The target was the alkaline phosphatase synthesis transcriptional regulatory protein SphR, from the Terrabacteria group.

Target sequence: MAIRDGKTVDLTAKEYDLIELLMRNPRRVYSRENLMNVVWGYAYAGDYRTVDVHIRRLREKLEKNPAEPEYIMTKWGVGYYFKG

Starting nanobody sequence: QVQLVESGGGSVQAGGSLRLSCAASGTISSIVVMGWFRQAPGKEREGVAALRRSSGYTYYADSVKGRFTVSLDNAKNTVYLQMNSLKPEDTALYYCAASRFDSAGSLEPEYYDYWGQGTQVTVSA

Modelled complex:
Amino acid sequence: MAIRDGKTVDLTAKEYDLIELLMRNPRRVYSRENLMNVVWGYAYAGDYRTVDVHIRRLREKLEKNPAEPEYIMTKWGVGYYFKG
Amino acid sequence: QVQLVESGGGSVQAGGSLRLSCAASGTISSIVVMGWFRQAPGKEREGVAALRRSSGYTYYADSVKGRFTVSLDNAKNTVYLQMNSLKPEDTALYYCAASRFDSAGSLEPEYYDYWGQGTQVTVSA
């Protein structure tokens, strides 16, 4: 469960784990591979696309404008981070 | 719906230059990323360059860094690809693409929602 603008927002377990990791380490850029390994587990054989889907969902739930995020940011060629 | 129209392709000798243009029209307010892709015969489509519309930030495939420059004219809703020091290996059908999602995989075609029909670039030895 996460809070934005004083409200609780319903997150799935993986969405929660993902945003918690990013927020606990602000401005640290995590690769999609690193996020997949930490959040889904090192033995998970899934597609990195799973990370992108969760980032998109998190932006939709937590950003005022998901198309122009303020907090859940992208660094091209590297990964995602929380602006902090 | 967004329409993308490429132009500027053609034939050039190795070492030459070309500038590709991609005019965007329609409901373009939702577009956050513009990209250039290419596909040579018998090969998979590959990302060449991407530009984040809000900031102008750019990213390039290693094979074209230092030779290609992507830029945007917001007033004309047109993205350009300036291609310098062209090599025969750059021969391909070049596509303009646009995305509504700012993905860390900015050169991965599956994250692009809209595509142009392509413009041919041929570089002779």
């Amino acid at each position: 469960m996460a809070i934005r603008d004083g409200k609780t927002v319903d997150l799935t377990a993986k969405e929660y784990d993902l945003i918690e990791l990013l927020m606990r380490n602000p401005r640290r850029v995590y690769s999609r591979e690193n996020l997949m390994n930490v959040v889904w587990g090192y033995a998970y054989a899934g597609d990195y696309r799973t990370v992108d889907v969760h980032i998109r969902r998190l932006r939709e739930k937590l950003e005022k404008n998901p198309a122009e995020p303020e907090y859940i940011m992208t660094k091209w060629g590297v990964g995602y981070y929380f602006k902090g | 719906q967004v329409q993308l129209v490429e132009s500027g392709g053609g034939s050039v000798q190795a070492g030459g230059s070309l500038r590709l243009s991609c005019a965007a029209s329609g409901t373009i307010s939702s577009i956050v990323v513009m990209g250039w892709f290419r596909q040579a015969p018998g090969k998979e489509r590959e990302g060449v360059a991407a530009l984040r519309r809000s900031s102008g930030y750019t990213y390039y495939a290693d094979s074209v860094k230092g030779r290609f420059t992507v830029s945007l004219d917001n007033a004309k809703n047109t993205v350009y690809l300036q291609m310098n020091s062209l090599k025969p290996e750059d021969t391909a059908l070049y596509y303009c693409a646009a995305s509504r999602f700012d993905s860390a995989g900015s050169l991965e075609p599956e994250y692009y929602d809209y595509w142009g029909q392509g413009t041919q670039v041929t570089v002779s030895a």

Every structure and outcome here was computed, and none was measured in a laboratory.

The first design, p.Gly105Leu in the nanobody's CDR3 (numbered sequentially along the chain), was predicted to bind far worse than the start. Gly105 had only grazed Arg32, on a target helix, and with leucine there the nanobody could not be placed reliably. Glycine allows backbone shapes that other residues resist, so the swap may have strained the loop. The starting sequence remained the incumbent, the best design so far.

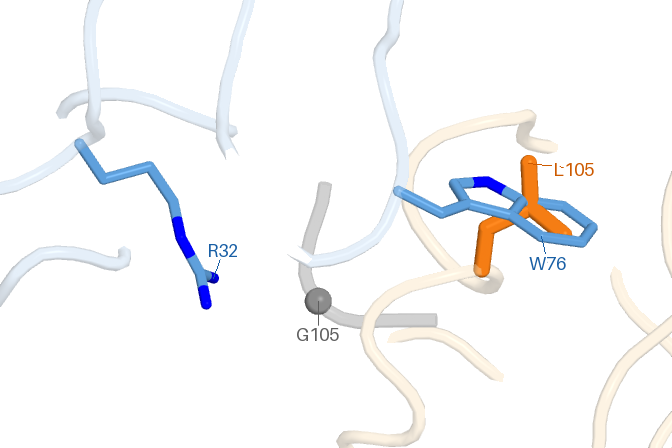
The p.Gly105Leu variant laid onto the earlier pose, with the old residue in gray, the new side chain in orange, and target Arg32 and Trp76 in blue. These views use one predicted model apiece and draw its polar contacts as dashes; only those that persist from model to model count as bonds in the text.

With p.Gly105Leu + p.Ser106Pro, the nanobody was predicted to bind far better. Leu105 rested against target Arg32, and Pro106 lay against target Trp76 as the serine had. Elsewhere, binder Asp102 stopped packing against that tryptophan, Ser103 lost a hydrogen bond to target Asp52, and Glu108 lost a salt bridge to target Arg32. Proline restricts the backbone and may have set the loop in a shape that accommodated leucine, although it was never tried alone. Both swaps entered the new incumbent.

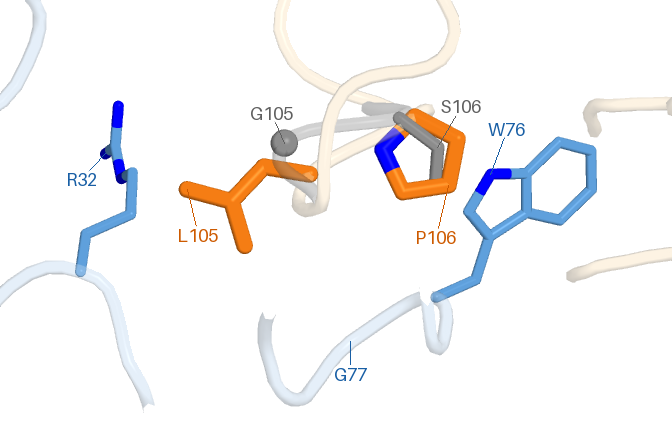
The swaps p.Gly105Leu + p.Ser106Pro beside target Arg32, Trp76 and Gly77.

The pair p.Arg52Asn + p.Arg100Ile was predicted to bind far worse than this incumbent. In CDR2, binder Arg52 had leaned on target Trp76 and hydrogen-bonded to the backbone of target Thr74. The shorter asparagine kept only the tryptophan contact, while binder Asp102 regained its packing there. Position 100 in CDR3 had no consistent contact before or after. This design alone could not divide the cost between the swaps.

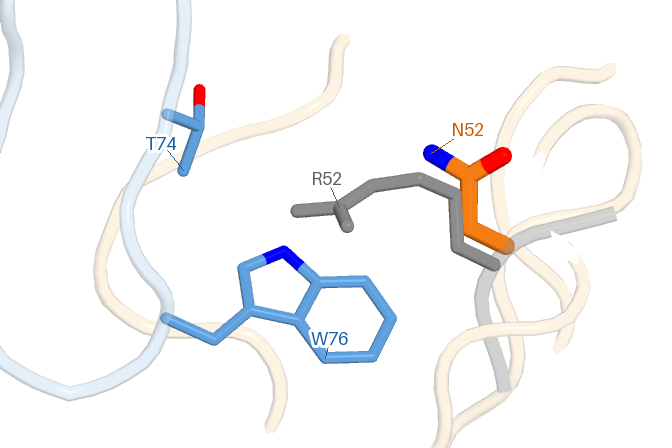
The p.Arg52Asn swap with target Thr74 and Trp76.

Next came p.Ser103Thr in CDR3, which was predicted to bind far worse. Both residues hydrogen-bonded to target Trp76 through their backbone, so the contacts did not explain the drop. Threonine branches close to the main chain, and perhaps this part of the loop had no room for an extra methyl group.

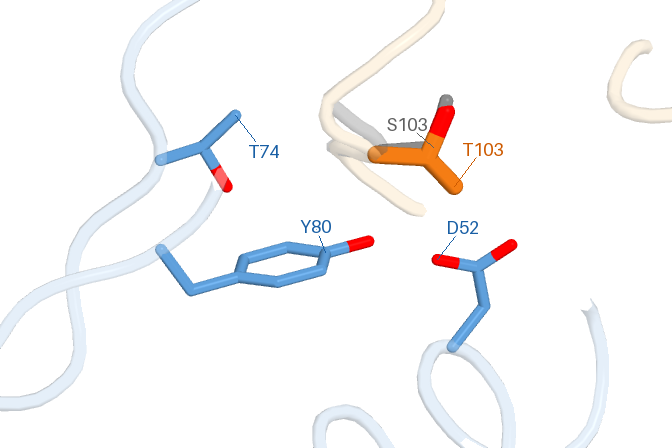
The p.Ser103Thr swap among target Asp52, Thr74 and Tyr80.

Combining p.Ser103Phe + p.Pro106Ala gave a design predicted to bind far worse. Phe103 gave up the backbone hydrogen bond to target Trp76 and settled against Asp52 and Arg56 on a target helix, while binder Phe101 lost contact with target Asp52 and Ile55. Binder Arg52 also lost its bond to target Thr74, although Ala106 still met Trp76 and Asp102 gained packing there. The new ring may have crowded Phe101, and removing proline may have loosened the loop.

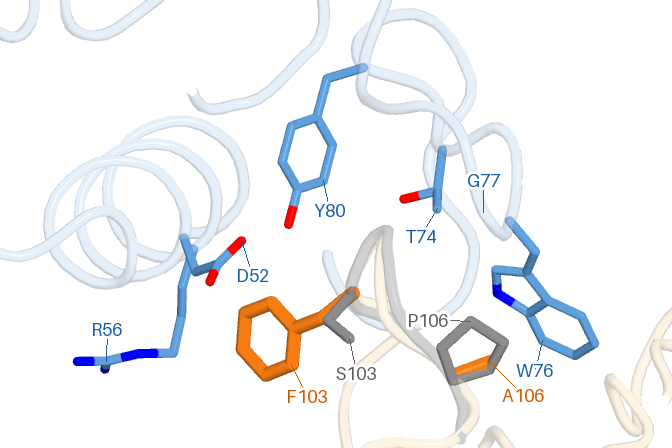
The swaps p.Ser103Phe + p.Pro106Ala with target Asp52, Arg56, Thr74 and Trp76.

The single swap p.Arg52Met was predicted to bind far worse. Methionine preserved the contact with target Trp76 but could not donate a hydrogen bond to the target's Thr74 backbone. A long nonpolar chain was apparently not enough, which pointed to arginine's flat, charged tip, a group suited both to hydrogen bonding and to lying against aromatic rings.

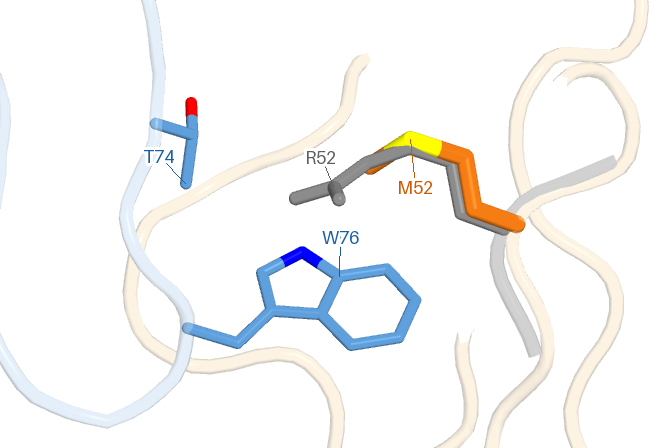
The p.Arg52Met swap next to target Thr74 and Trp76.

A design carrying p.Arg52Ser + p.Phe101Leu was predicted to bind far worse, and it yielded no trustworthy model of the complex. In the incumbent, binder Arg52 had engaged target Thr74 and Trp76, while Phe101 in CDR3 had spanned the target's helical Asp52, Ile55 and Arg56 and its strand residue Tyr80. Both swaps shrank well-connected side chains, so either could have been responsible.

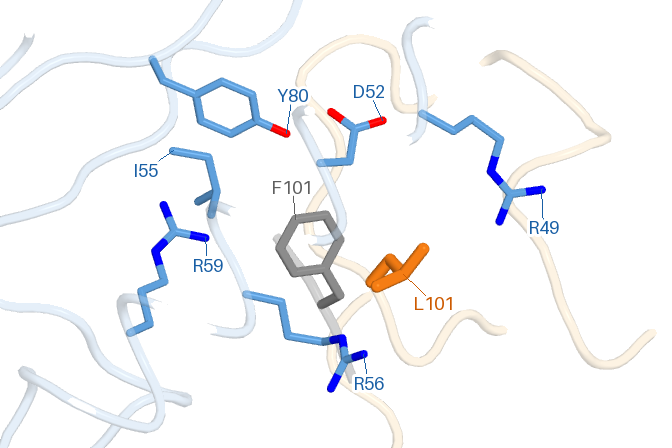
The p.Phe101Leu swap facing target Asp52, Ile55, Arg56 and Tyr80.

In CDR2, p.Ser54Arg was predicted to bind worse. Serine had touched Glu68 in a target loop, and arginine kept that contact while adding a salt bridge. Binder Tyr111 also gained a hydrogen bond to the backbone of target Arg49. These gains did not account for the result, though an exposed salt bridge often fails to repay the cost of shedding water and immobilizing a long side chain.

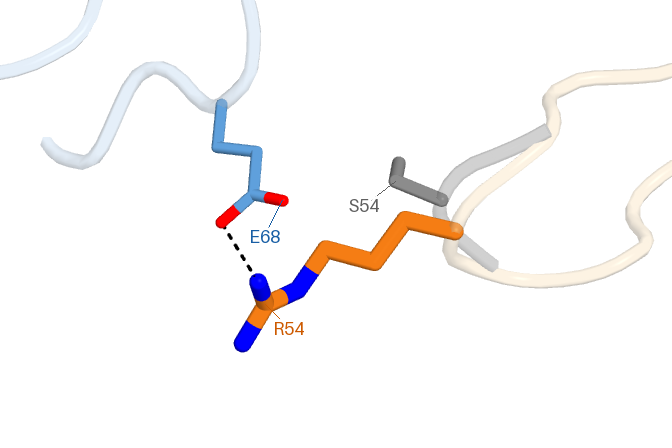
The p.Ser54Arg swap alongside target Glu68.

After p.Phe101Lys, the nanobody was predicted to bind far worse. Its position on the target became uncertain, so no new contacts could be assigned. Lysine could in principle pair with target Asp52, but the phenyl ring had also covered target Ile55, Arg56 and Tyr80. A slender, positive side chain probably covered that surface poorly and risked repulsion from the arginine.

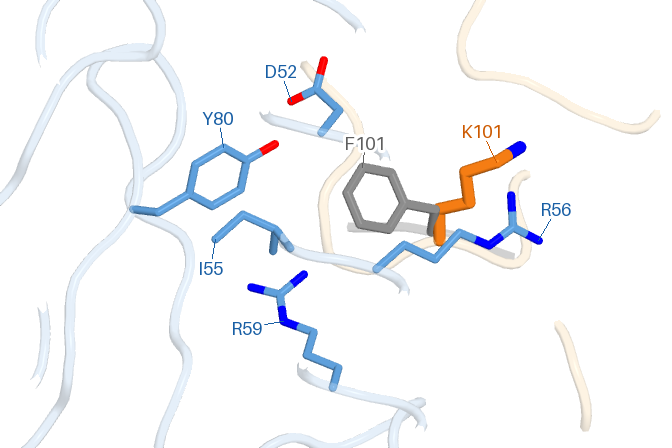
The p.Phe101Lys variant overlaid on the earlier pose, with target Asp52, Ile55, Arg56, Arg59 and Tyr80.

Together, p.Arg52Val + p.Glu110Gln produced a nanobody predicted to bind far worse, with no dependable placement. Valine is too short to copy binder Arg52's reach to target Thr74, and glutamine removed a negative charge from a CDR3 residue that had lain against target Arg49. The other swaps at position 52 made valine a plausible cause, but the two effects were not separated.

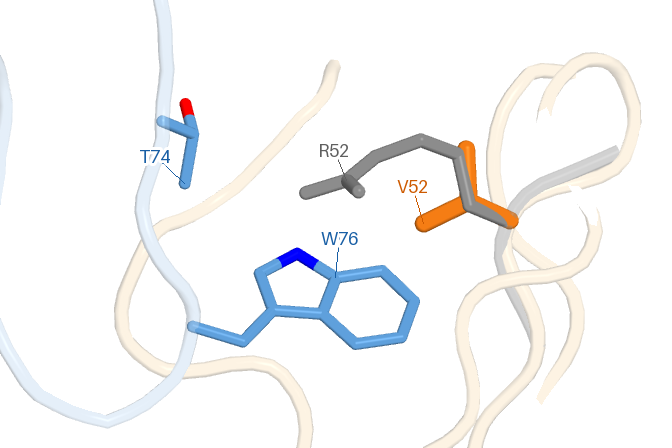
The p.Arg52Val swap superimposed on the earlier pose near target Thr74 and Trp76.

The CDR2 swap p.Leu51Ile was predicted to bind about as well as the incumbent. Leucine and isoleucine each made only glancing contact with target Trp76, so exchanging one for the other probably changed little at the interface. The swap was not carried forward.

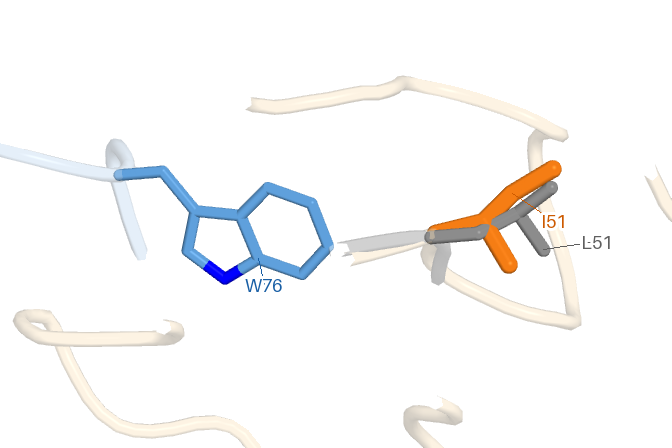
The p.Leu51Ile swap and target Trp76.

On its own, p.Arg52Asn was predicted to bind worse. As before, asparagine stayed against target Trp76 but lost the bond to the target's Thr74 backbone, and binder Asp102 gained packing on the tryptophan. The drop was smaller than when p.Arg100Ile came with it, suggesting that binder Arg100 contributed something despite lacking a stable contact, perhaps through the shape of CDR3.

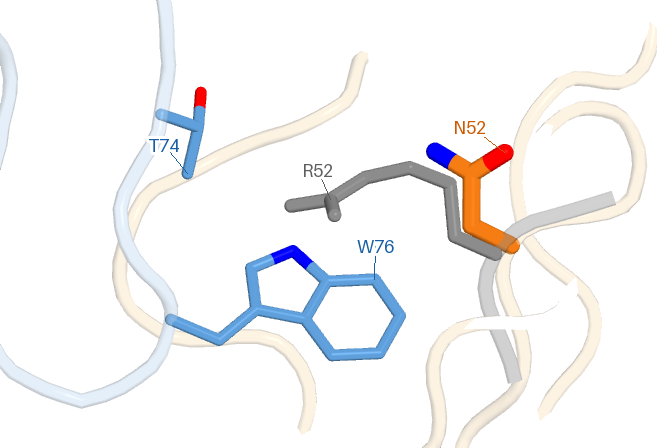
Target Thr74 and Trp76 around the p.Arg52Asn swap.

The design with p.Leu51Ile + p.Asp102His was predicted to bind far worse. Ile51 again just brushed target Trp76. In CDR3, His102 kept aspartate's hydrogen bonds to target Arg59, Thr74 and Trp76 and added packing against the tryptophan. Binder Arg52 traded its bond to Thr74 for a salt bridge with target Glu68, to which binder Ser54 also hydrogen-bonded. Because p.Leu51Ile alone had been neutral, histidine was the likely cause. The contacts gave no clear reason, but losing a negative charge near target Arg59 may have mattered.

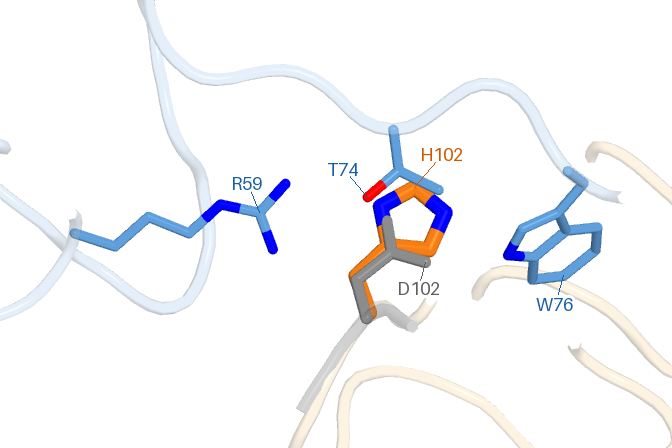
The p.Asp102His swap among target Arg59, Thr74 and Trp76.

Late in CDR3, p.Tyr111Gly was predicted to bind better, and it joined the incumbent. Tyrosine had pressed against target Asp52 and hydrogen-bonded to it, whereas glycine made no lasting contact. Binder Leu105 now reached target Gly77, and Glu108 recovered its salt bridge with target Arg32, though it also approached the like-charged target Asp52. Removing the ring may have let the loop settle more comfortably. Binder Arg52 lost its bond to target Thr74 here too, so that bond was unlikely to be the whole reason arginine was favored.

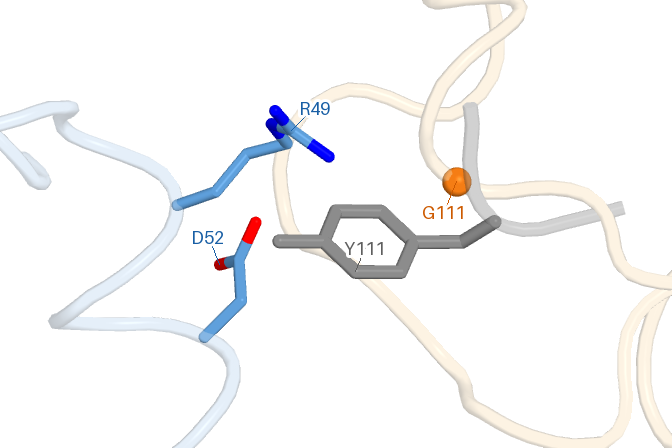
The p.Tyr111Gly swap with target Arg49 and Asp52.

Against the updated incumbent, p.Asp102Arg was predicted to bind far worse, and no convincing complex emerged. Aspartate had nestled against target Thr74, bonding through its backbone to target Arg59 and Thr74 and through its side chain to target Trp76. Arginine brought bulk and a positive charge near Arg59. Taken with the histidine result, this suggested a site suited to a small acidic residue.

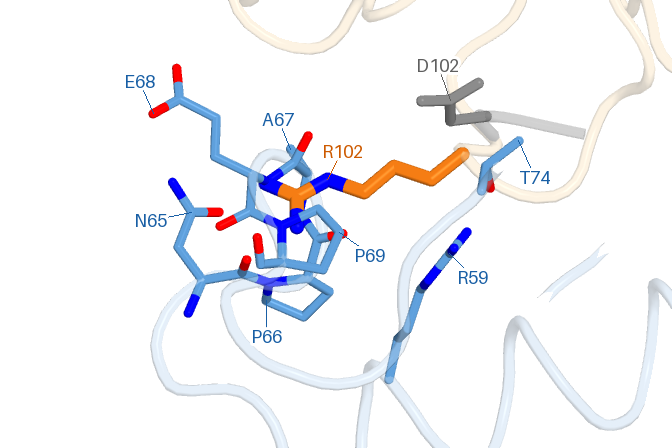
The p.Asp102Arg variant placed on the earlier pose, with target Arg59, Glu68 and Thr74.

The CDR3 pair p.Ala104Gln + p.Pro106Arg was predicted to bind far worse and left the binding orientation unresolved. Ala104 had fitted against target Gly79 and Tyr80, with its backbone hydrogen-bonded to target Gly77 and Tyr80, while Pro106 had flanked target Trp76. Glutamine may have been too large for so close an approach, and arginine lacked proline's rigidity. Neither swap was tested separately.

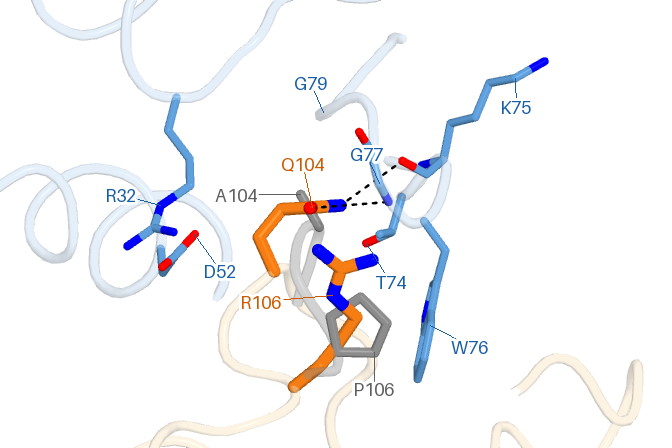
The swaps p.Ala104Gln + p.Pro106Arg near target Arg32, Trp76, Gly77 and Gly79.

Introducing p.Arg52Phe + p.Phe101Met gave a design predicted to bind far worse, whose model was too uncertain to read contacts from. Binder Arg52 had sat against target Trp76, and Phe101 against target Asp52, Ile55, Arg56 and Tyr80. Although the effects could not be disentangled, the result fitted the earlier signs that a hydrophobic substitute was not sufficient at these positions.

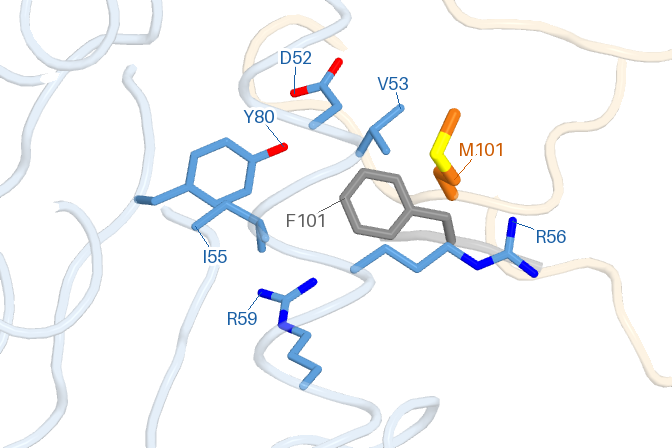
The p.Phe101Met swap beside target Asp52, Ile55, Arg56 and Tyr80.

With p.Pro106Leu, the nanobody was predicted to bind far worse and could not be positioned with confidence. Proline had rested on target Trp76, a surface that leucine should also suit chemically. The drop therefore suggested that proline's value lay in shaping the backbone, in keeping with the poor predictions whenever serine, alanine or arginine followed binder Leu105.

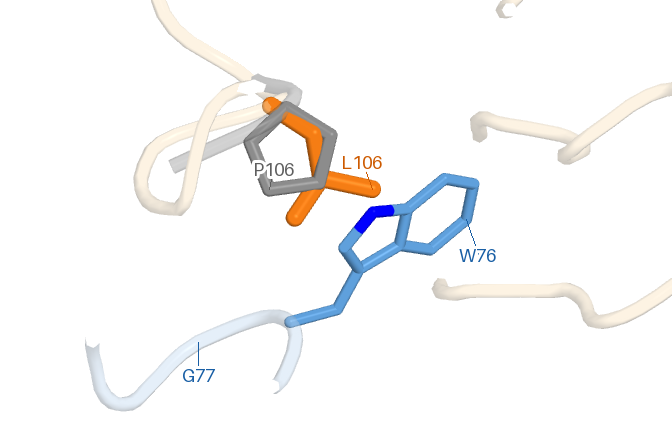
The p.Pro106Leu swap with target Trp76 and Gly77.

The best design overall carried p.Gly105Leu + p.Ser106Pro + p.Tyr111Gly. It was predicted to bind far better than the start, and its interface was modelled with confidence.

Final sequence: QVQLVESGGGSVQAGGSLRLSCAASGTISSIVVMGWFRQAPGKEREGVAALRRSSGYTYYADSVKGRFTVSLDNAKNTVYLQMNSLKPEDTALYYCAASRFDSALPLEPEGYDYWGQGTQVTVSA

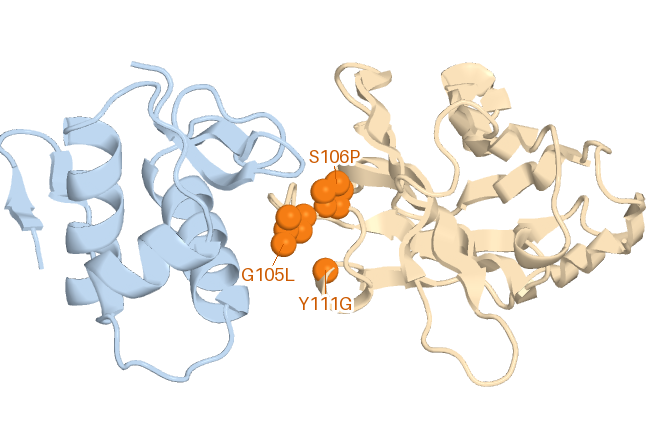
The whole final complex, with the target in pale blue, the binder in pale orange, and p.Gly105Leu + p.Ser106Pro + p.Tyr111Gly as orange spheres.

Taken together, the predictions favored a binder that surrounded the target's loop residue Trp76, using Val33 from CDR1, Ala50, Arg52, Tyr57 and Tyr59 from CDR2, and Pro106 from CDR3. At binder position 52, arginine outperformed every alternative tried. CDR3 carried most of the remaining interface. It did best with an aromatic Phe101 across the target helix and Tyr80, a compact acidic Asp102 near target Arg59 and Thr74, and small residues at 103 and 104 whose backbones could bond to target Trp76, Gly77 and Tyr80. Binder Leu105 suited target Arg32 and Gly77 only when followed by proline, and glycine was preferred to tyrosine at 111.

The predictions argued against replacing binder Arg52, Phe101 or Pro106, putting positive charge at 101 or 102, and enlarging residues 102 to 104, although the evidence at 104 came only from a paired swap. They also gave no reason to pursue contacts for their own sake: an added salt bridge at binder position 54 came with worse predicted binding, while giving up a hydrogen-bonding tyrosine at 111 improved it.